# Reading an antibody interface on a bacterial NADH dehydrogenase

A lysine on a helix sits at the centre of this site on a bacterial NADH dehydrogenase, and both chains of the starting antibody Fv reached it. All structures and binding outcomes here were computed, and none was measured.

Target: MIVKVCTGKTCSSRFSPYILKRILAEKAKYDTKNKSTIEECGCQGSCKTGPVIVIDGTLTDRMDPIKASNLYLERLKKKS

Starting design: VH: EVQLVESGGGLVQPGGSLRLSCAASGFTFSDYFMSWVRQAPGKGLEWVSVIRPGGKTGYADSVKGRFTISRHNSKNTLYLQMNSLRAEDTAVYYCARDRYGLDVWGQGTTVTVSS VL: DIVMTQSPSFLSASVGDRVTITCRASQGIYDMLAWYQQKPGKAPKLLIYAADNLQSGVPSRFSGSGSGTEFTLTISSLQPEDFATYYCQQEGNNLRYTFGQGTKLEIK

This is the structural model for those sequences.
Amino acid sequence: MIVKVCTGKTCSSRFSPYILKRILAEKAKYDTKNKSTIEECGCQGSCKTGPVIVIDGTLTDRMDPIKASNLYLERLKKKS
Amino acid sequence: EVQLVESGGGLVQPGGSLRLSCAASGFTFSDYFMSWVRQAPGKGLEWVSVIRPGGKTGYADSVKGRFTISRHNSKNTLYLQMNSLRAEDTAVYYCARDRYGLDVWGQGTTVTVSS
Amino acid sequence: DIVMTQSPSFLSASVGDRVTITCRASQGIYDMLAWYQQKPGKAPKLLIYAADNLQSGVPSRFSGSGSGTEFTLTISSLQPEDFATYYCQQEGNNLRYTFGQGTKLEIK
């Protein structure tokens, strides 16, 4: 599972870098079998509706720290 | 066990330079945000700088343009290059692993900027 | 930057007391707040992350609450080893962190 957090200058809200950090912390705690990879990415064309997360090519917008964390954990469980 | 150990502190004159190092062990260093936090004598905590796994950086306004954070992932080492030092930079400097909060701290290294 | 204001700055209490420290953010930060304990001559120690999550190894007498702009740290029954300075820290402003000014907790 490839997770991309959009932290590009034009796409970021002030929360996007924290969302990256929060998902990395969730991975360290729960992805014991290393089934996910967490990356930064630039603008994905949905900058007005950020923060944006992309999981296996599927874009979700209007994220906040709680929504992003829950989405990551939900998708991680489906991969187990 | 997770450990962070700072070094490179000392006495320096105003306008001088120092490079601080932070040796990390017991975790996959390259996967983490890392921060520097300082504390002036008798004062509170002040965040200084952060570096992400991808190499992007952030700085407090008080040090921007004078300090440079960097990392060497294969050496498990975080650096802080401090240039154009001022008396107000006198502090204990901590490196910290930046995960859910600053969850691991070094013991600190003391920087004194004095004539 | 987001200003973090702690209240009180100084607190005197007895062993066994319930202690509450508040932290107020100048802007909404969701739950992006951490609490730290620092004893003299020591590095700070993380107590609470994401407003209300207890860090591993921290005694259950510590708890956090709040969201948005107002946050609290509670010690349900104060122990001798809890006399320290406590800091809150916001993590939400584009990772330009700010700390509160600190709350010094002393034994009565």
């Amino acid at each position: 599972m490839i997770v991309k957090v959009c932290t590009g200058k034009t796409c970021s809200s002030r929360f996007s870098p924290y969302i990256l950090k929060r998902i990395l912390a969730e991975k360290a705690k729960y992805d014991t079998k290393n089934k996910s990879t967490i990356e930064e990415c630039g603008c994905q064309g949905s900058c007005k509706t950020g923060p944006v997360i992309v999981i296996d090519g599927t874009l979700t917008d209007r994220m906040d720290p709680i929504k992003a964390s829950n989405l990551y954990l939900e998708r991680l469980k489906k991969k187990s | 066990e997770v450990q962070l150990v700072e070094s490179g502190g000392g006495l320096v004159q105003p306008g001088g330079s120092l490079r601080l190092s932070c040796a990390a062990s017991g975790f996959t260093f390259s996967d983490y945000f890392m921060s520097w936090v300082r504390q002036a004598p008798g004062k509170g905590l002040e965040w200084v700088s952060v570096i992400r796994p991808g190499g992007k950086t952030g700085y407090a306004d008080s040090v921007k343009g004078r300090f440079t954070i960097s990392r060497h992932n294969s050496k498990n080492t975080l650096y802080l290059q401090m240039n154009s030092l001022r008396a107000e930079d006198t502090a204990v400097y901590y490196c910290a692993r930046d995960r859910y909060g600053l969850d691991v701290w070094g013991q600190g290294t003391t920087v004194t900027v004095s004539s | 930057d987001i200003v973090m204001t702690q209240s009180p700055s100084f607190l005197s209490a007895s062993v066994g007391d319930r202690v509450t420290i508040t932290c107020r953010a100048s802007q909404g930060i969701y739950d992006m707040l951490a609490w730290y304990q620092q004893k003299p001559g020591k590095a700070p120690k993380l107590l609470i992350y994401a407003a209300d999550n207890l860090q591993s190894g921290v005694p259950s007498r510590f708890s956090g609450s709040g969201s948005g702009t107002e946050f609290t740290l509670t010690i349900s029954s104060l122990q001798p080893e809890d006399f320290a300075t406590y800091y809150c820290q916001q993590e939400g402003n584009n990772l330009r962190y700010t700390f509160g000014q600190g709350t010094k907790l002393e034994i009565k």

Binder residues carry H: or L: for the heavy or light chain, and target residues have no prefix. Numbering runs sequentially along each chain, without an antibody scheme.

The lysine, K21, met H:D98, H:F33, L:E91 and L:Y97. Around it, the light chain covered F15, Y18 and P65, while the heavy chain reached L24, E26 and E40. Each step started from the best design so far.

## Step 1: L:G92Y

L:G92, in CDR-L3, only grazed R14 and F15. Swapping it for tyrosine left a much weaker predicted binder, with no reliable pose. The ring may have been too bulky, or the loop may favor glycine's flexibility.

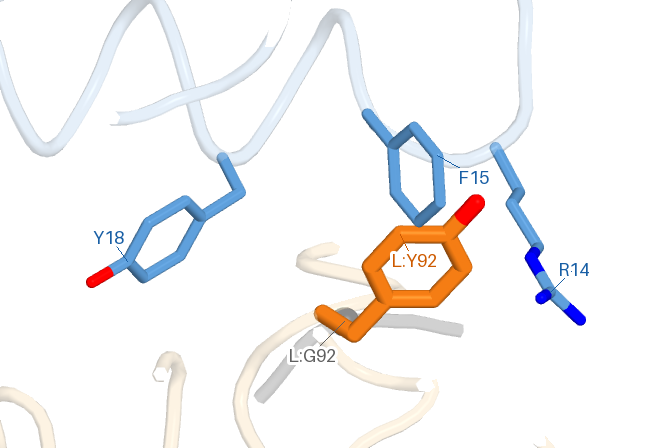
L:G92Y overlaid on the earlier pose near R14, F15 and Y18, with the old side chain gray, the new one orange and target residues blue. These views use one predicted model apiece and draw its polar contacts as dashes; a bond that most other predictions lack is treated as absent in the text.

## Step 2: H:D31P + L:G92T + L:N94R

H:D31 brushed L24 and L:G92 brushed R14 and F15, while L:N94 lay against R14 and hydrogen-bonded to it, backbone to backbone. Together, the swaps were predicted to impair binding severely.

The proline still brushed L24, the threonine made no lasting contact, and the arginine only skimmed S13 and R14. Losing the backbone bond plausibly hurt, though no swap was isolated.

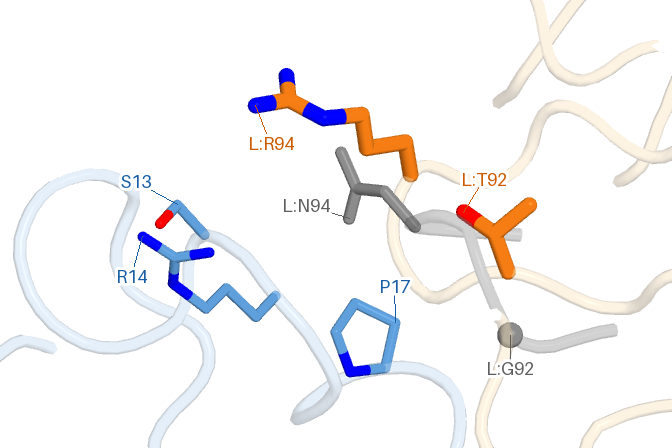
L:N94R and L:G92T beside S13, R14 and P17.

## Step 3: H:F33V

H:F33, in CDR-H1, rested on L20, K21 and L24. Judged against the best design so far, valine gave greatly diminished predicted binding. No dependable pose emerged. Valine is hydrophobic too, but probably too short to span both leucines and the lysine's aliphatic stem.

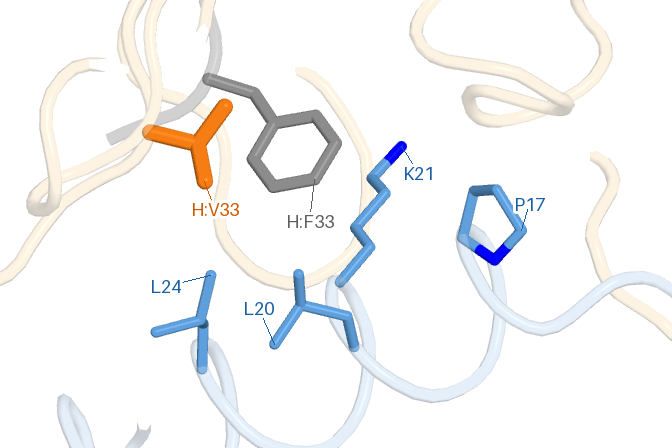
H:F33V with P17, L20, K21 and L24.

## Step 4: L:D31G

L:D31, in CDR-L1, formed a salt bridge with R22 and leaned on I66. In the glycine variant, modelled binding was far weaker. The pose was uncertain, but removing the charge partner of R22 is a likely cause.

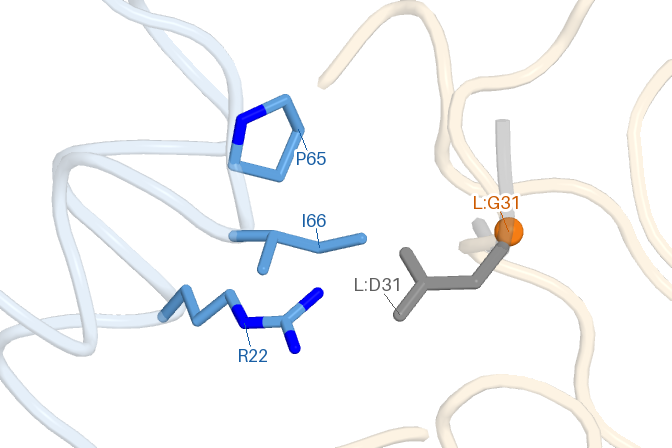
L:D31G overlaid on the earlier pose near R22, P65 and I66.

## Step 5: H:Y100G + L:G92Q + L:Y97D

H:Y100, in CDR-H3, lay across R22, A25 and E26, hydrogen-bonding to R22 and E26. L:G92 grazed R14 and F15, and L:Y97 hydrogen-bonded to K21. Computationally, the variant bound less favorably than the best design so far.

The glutamine packed against F15, but the new glycine merely brushed Y18 and K21, and the aspartate hardly reached K21. L:D31 also lost I66. Stripping away both tyrosines may have cost more than the glutamine returned.

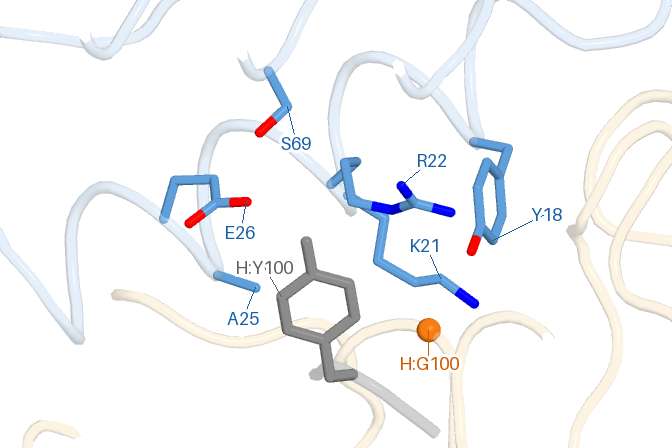
H:Y100G with Y18, K21, R22, A25 and E26.

## Step 6: L:L95H

L:L95, in CDR-L3, sat against P17 and Y18. Histidine left the predicted binding about as good, and was not kept.

It held P17 but lost Y18, while the H:Y100 hydrogen bond to R22 and the L:D31 contact with I66 also disappeared. The contacts do not explain why this cost so little.

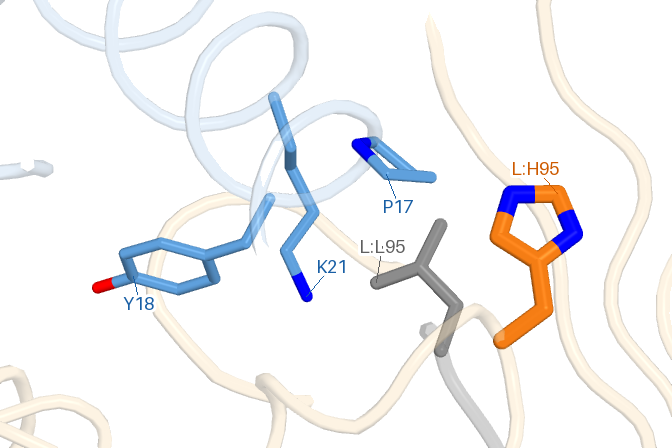
L:L95H beside P17, Y18 and K21.

## Step 7: L:L95T

The same leucine on P17 and Y18 next became threonine, which impaired predicted binding. Like histidine, it kept only P17, so losing Y18 cannot be the whole explanation. Perhaps the smaller, beta-branched side chain filled the space less well.

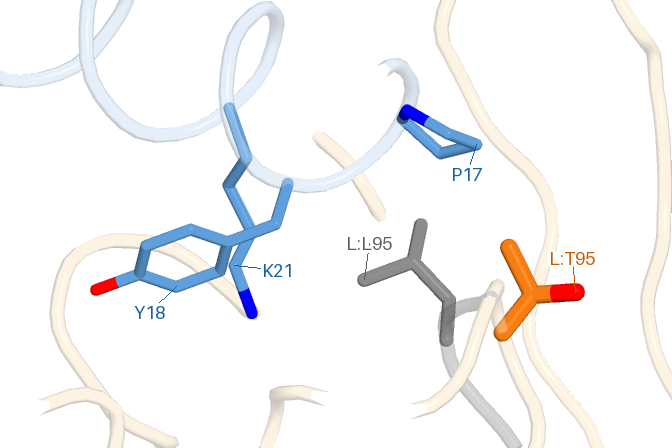
L:L95T beside P17, Y18 and K21.

## Step 8: H:G54H

H:G54, in CDR-H2, lay just within reach of E40. Against the best design so far, histidine conferred no real change in computed binding and was not retained. It only skimmed I38 and E40, suggesting an edge position with room to spare.

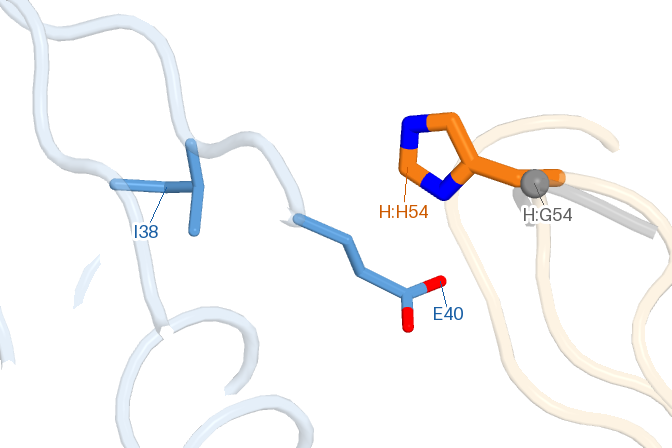
H:G54H near I38 and E40.

## Step 9: L:M32F

L:M32, in CDR-L1, nestled among F15, Y18 and P65. In the phenylalanine variant, predicted binding was much weaker.

The ring kept those partners, but H:Y100 lost its packing against E26, L:Y30 against D64, and L:D31 against I66. A rigid ring probably displaced the binder where flexible methionine had adapted.

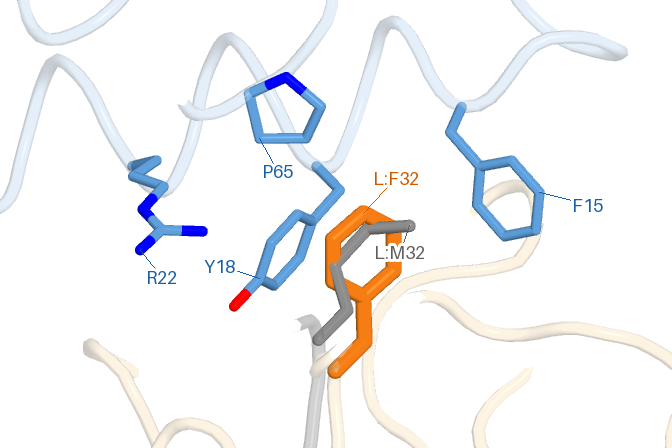
L:M32F among F15, Y18, R22 and P65.

## Step 10: H:R52S + H:Y100A + L:L95A

H:R52, in CDR-H2, rested on P17 and formed a salt bridge with E40. H:Y100 covered R22, A25 and E26, and L:L95 covered P17 and Y18. Computationally, the binder with all three shortened compared unfavorably with the best design so far.

H:S52 grazed E40, H:A100 met Y18, and L:A95 had no stable partner. H:F33 traded L24 for P17, and H:K56 lost its salt bridge to E40. The H:G54 backbone gained a hydrogen bond to E40, and L:A50 met R22. The interface apparently resettled without recovering what the larger side chains had supplied.

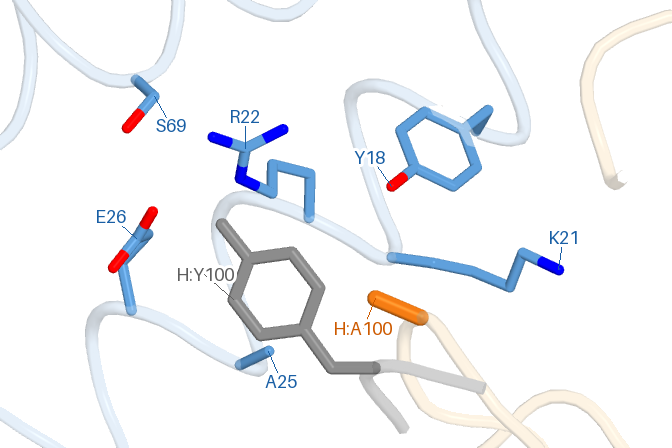
H:Y100A with Y18, K21, R22, A25 and E26.

## Step 11: L:D31Y

L:D31, the partner of R22 and I66, became tyrosine. This left a far weaker binder in the model, without a trustworthy pose. Since glycine had also fared badly, the missing carboxylate seems a better explanation than size.

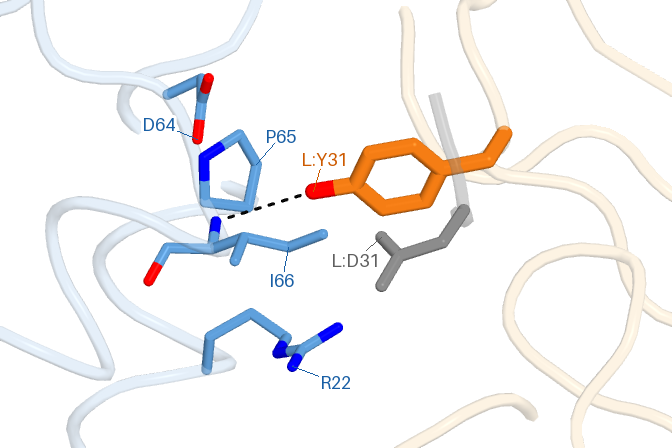
L:D31Y near R22, D64, P65 and I66.

## Step 12: H:D98F

H:D98, in CDR-H3, lay against K21 in a salt bridge. Phenylalanine was predicted to impair binding sharply, and the binder could not be placed reliably. The swap presumably put a nonpolar ring where the lysine's charge needed a partner.

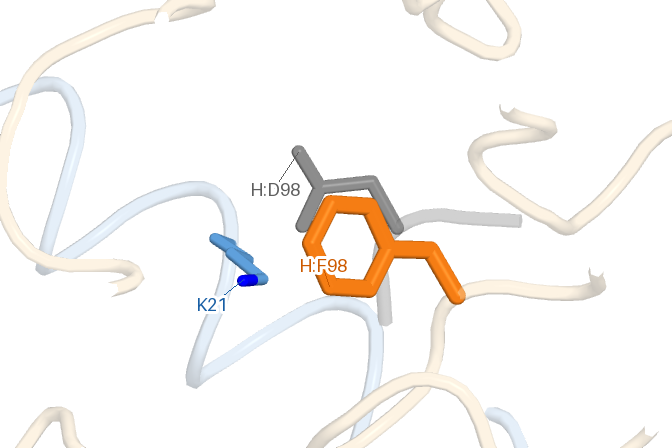
H:D98F beside K21.

## Step 13: H:D98Y

The same aspartate, paired with K21, became tyrosine. Judged against the best design so far, this conferred much poorer predicted binding, again with no convincing pose. A hydroxyl on a bulky ring apparently could not replace a compact negative charge.

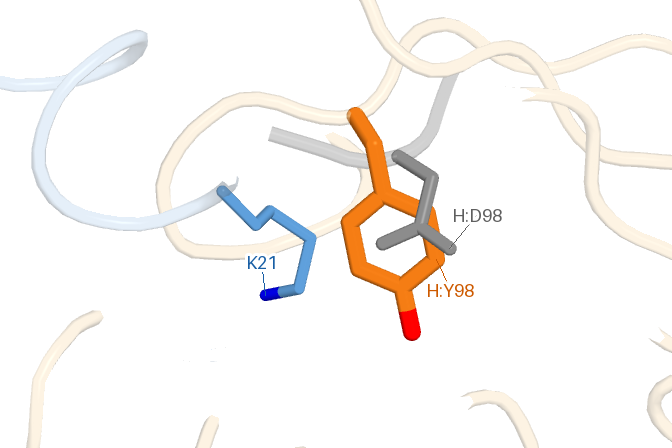
H:D98Y beside K21.

## Step 14: H:K56W + H:Y100H + L:D31Y

H:K56 and L:D31 formed salt bridges with E40 and R22 respectively, and H:Y100 spanned R22, A25 and E26. In this variant, computed binding was far weaker.

The tryptophan only brushed E40 and the histidine R22, while the new tyrosine lay on P65 and I66. L:Y30 lost D64, and L:M32 lost P65. L:D31Y had been very damaging alone, so the other swaps cannot be judged here.

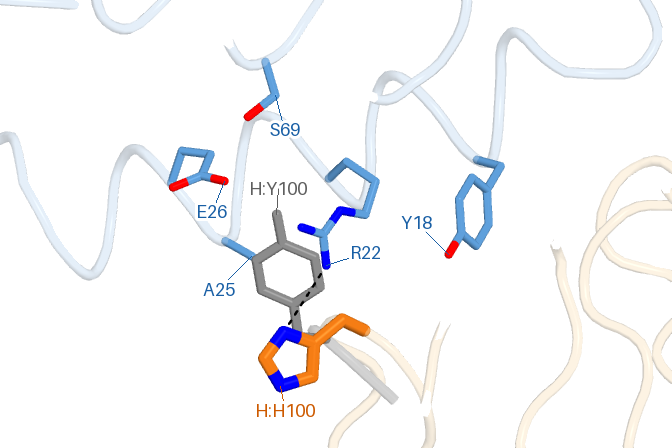
H:Y100H with Y18, R22, A25 and E26.

## Step 15: H:D98E + L:Y49M + L:N94T

H:D98 paired with K21, the framework residue L:Y49 grazed K29, and L:N94 held the backbone of R14. Computationally, the variant bound far less favorably, and its pose was unresolved. Glutamate keeps the charge, so reach may matter at K21, but either light-chain swap could also have been responsible.

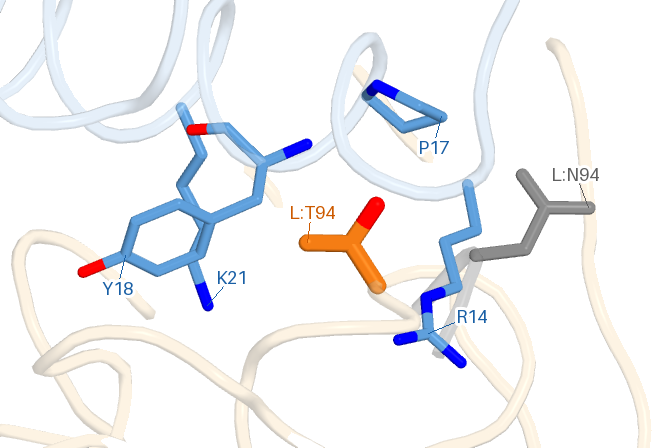
L:N94T overlaid on the earlier pose near R14, P17, Y18 and K21.

## Step 16: L:Y30F

L:Y30, in CDR-L1, covered F15, D64 and P65. Phenylalanine left a roughly equivalent predicted binder and was not carried forward. It kept the same contacts, suggesting that the hydroxyl contributed little.

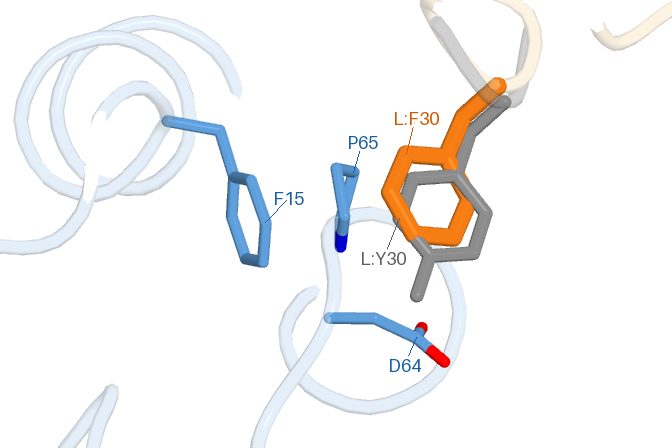
L:Y30F with F15, D64 and P65.

## Step 17: H:R52Y

H:R52 rested on P17 and paired with E40. Tyrosine improved predicted binding, and this variant became the best design so far.

The salt bridge went, while the P17 contact stayed. Aromatic rings often stack well on proline, which may have outweighed the lost charge pair, particularly with H:K56 available to E40. The serine in step 10 had offered no such surface.

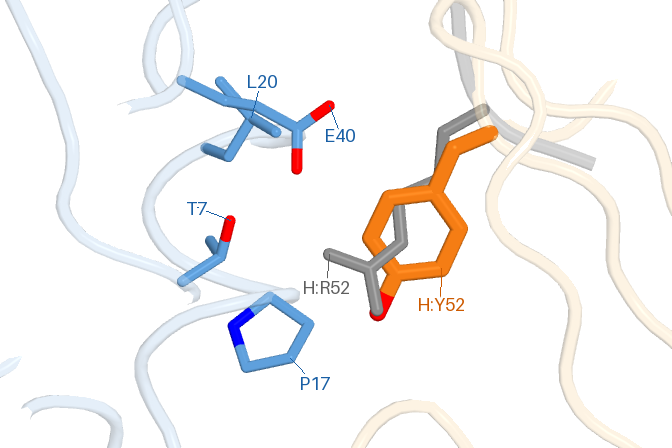
H:R52Y with T7, P17, L20 and E40.

## Step 18: H:Y32L + L:Y30M + L:Y97S

In the design carrying H:R52Y, H:Y32 of CDR-H1 had no persistent target contact, L:Y30 covered F15, D64 and P65, and L:Y97 hydrogen-bonded to K21. Judged against that design, the swaps conferred improved predicted binding and were kept.

Methionine retained the partners of L:Y30, while neither leucine nor serine engaged the target steadily. H:Y100 gained K29 but lost its hydrogen bond to R22, and H:R99 lost A25. These contacts do not readily explain the gain, and no single swap can take the credit.

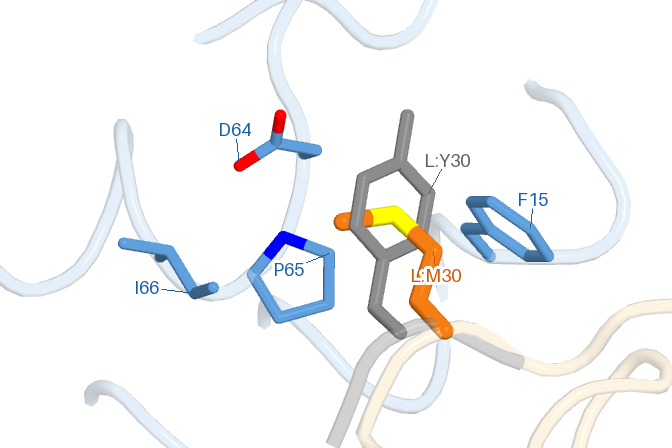
L:Y30M with F15, D64, P65 and I66.

## The resulting design

The best design overall carried H:Y32L + H:R52Y + L:Y30M + L:Y97S. It was predicted to bind far better than the start, with a confidently modelled interface.

Final design: VH: EVQLVESGGGLVQPGGSLRLSCAASGFTFSDLFMSWVRQAPGKGLEWVSVIYPGGKTGYADSVKGRFTISRHNSKNTLYLQMNSLRAEDTAVYYCARDRYGLDVWGQGTTVTVSS VL: DIVMTQSPSFLSASVGDRVTITCRASQGIMDMLAWYQQKPGKAPKLLIYAADNLQSGVPSRFSGSGSGTEFTLTISSLQPEDFATYYCQQEGNNLRSTFGQGTKLEIK

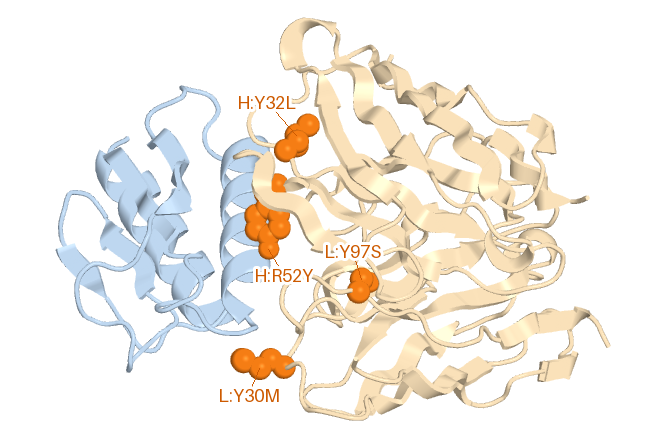
The whole final complex, with the target pale blue, the binder pale orange and side chains that differ from the start as orange spheres.

## What this target wants

The predictions favored aspartates facing the helix's basic pair, H:D98 at K21 and L:D31 at R22, with L:E91 also pairing with K21. Around these they favored closely fitted nonpolar surfaces: a large ring at H:33 over L20 and L24, tyrosine at H:52 on P17, and flexible methionine at L:32 among F15, Y18 and P65. Leucine or histidine served at L:95, while L:30 accepted either tyrosine or phenylalanine and, in combination, methionine.

H:Y100 on A25 and E26, H:K56 at E40 and L:N94 at R14 also looked worth preserving, although they were only changed alongside other residues. The salt bridge from H:52 and the hydrogen bond from L:97 appeared dispensable.

The predictions argued against removing either key aspartate, shrinking H:F33, placing threonine at L:95, or introducing an aromatic ring at L:32 or L:92.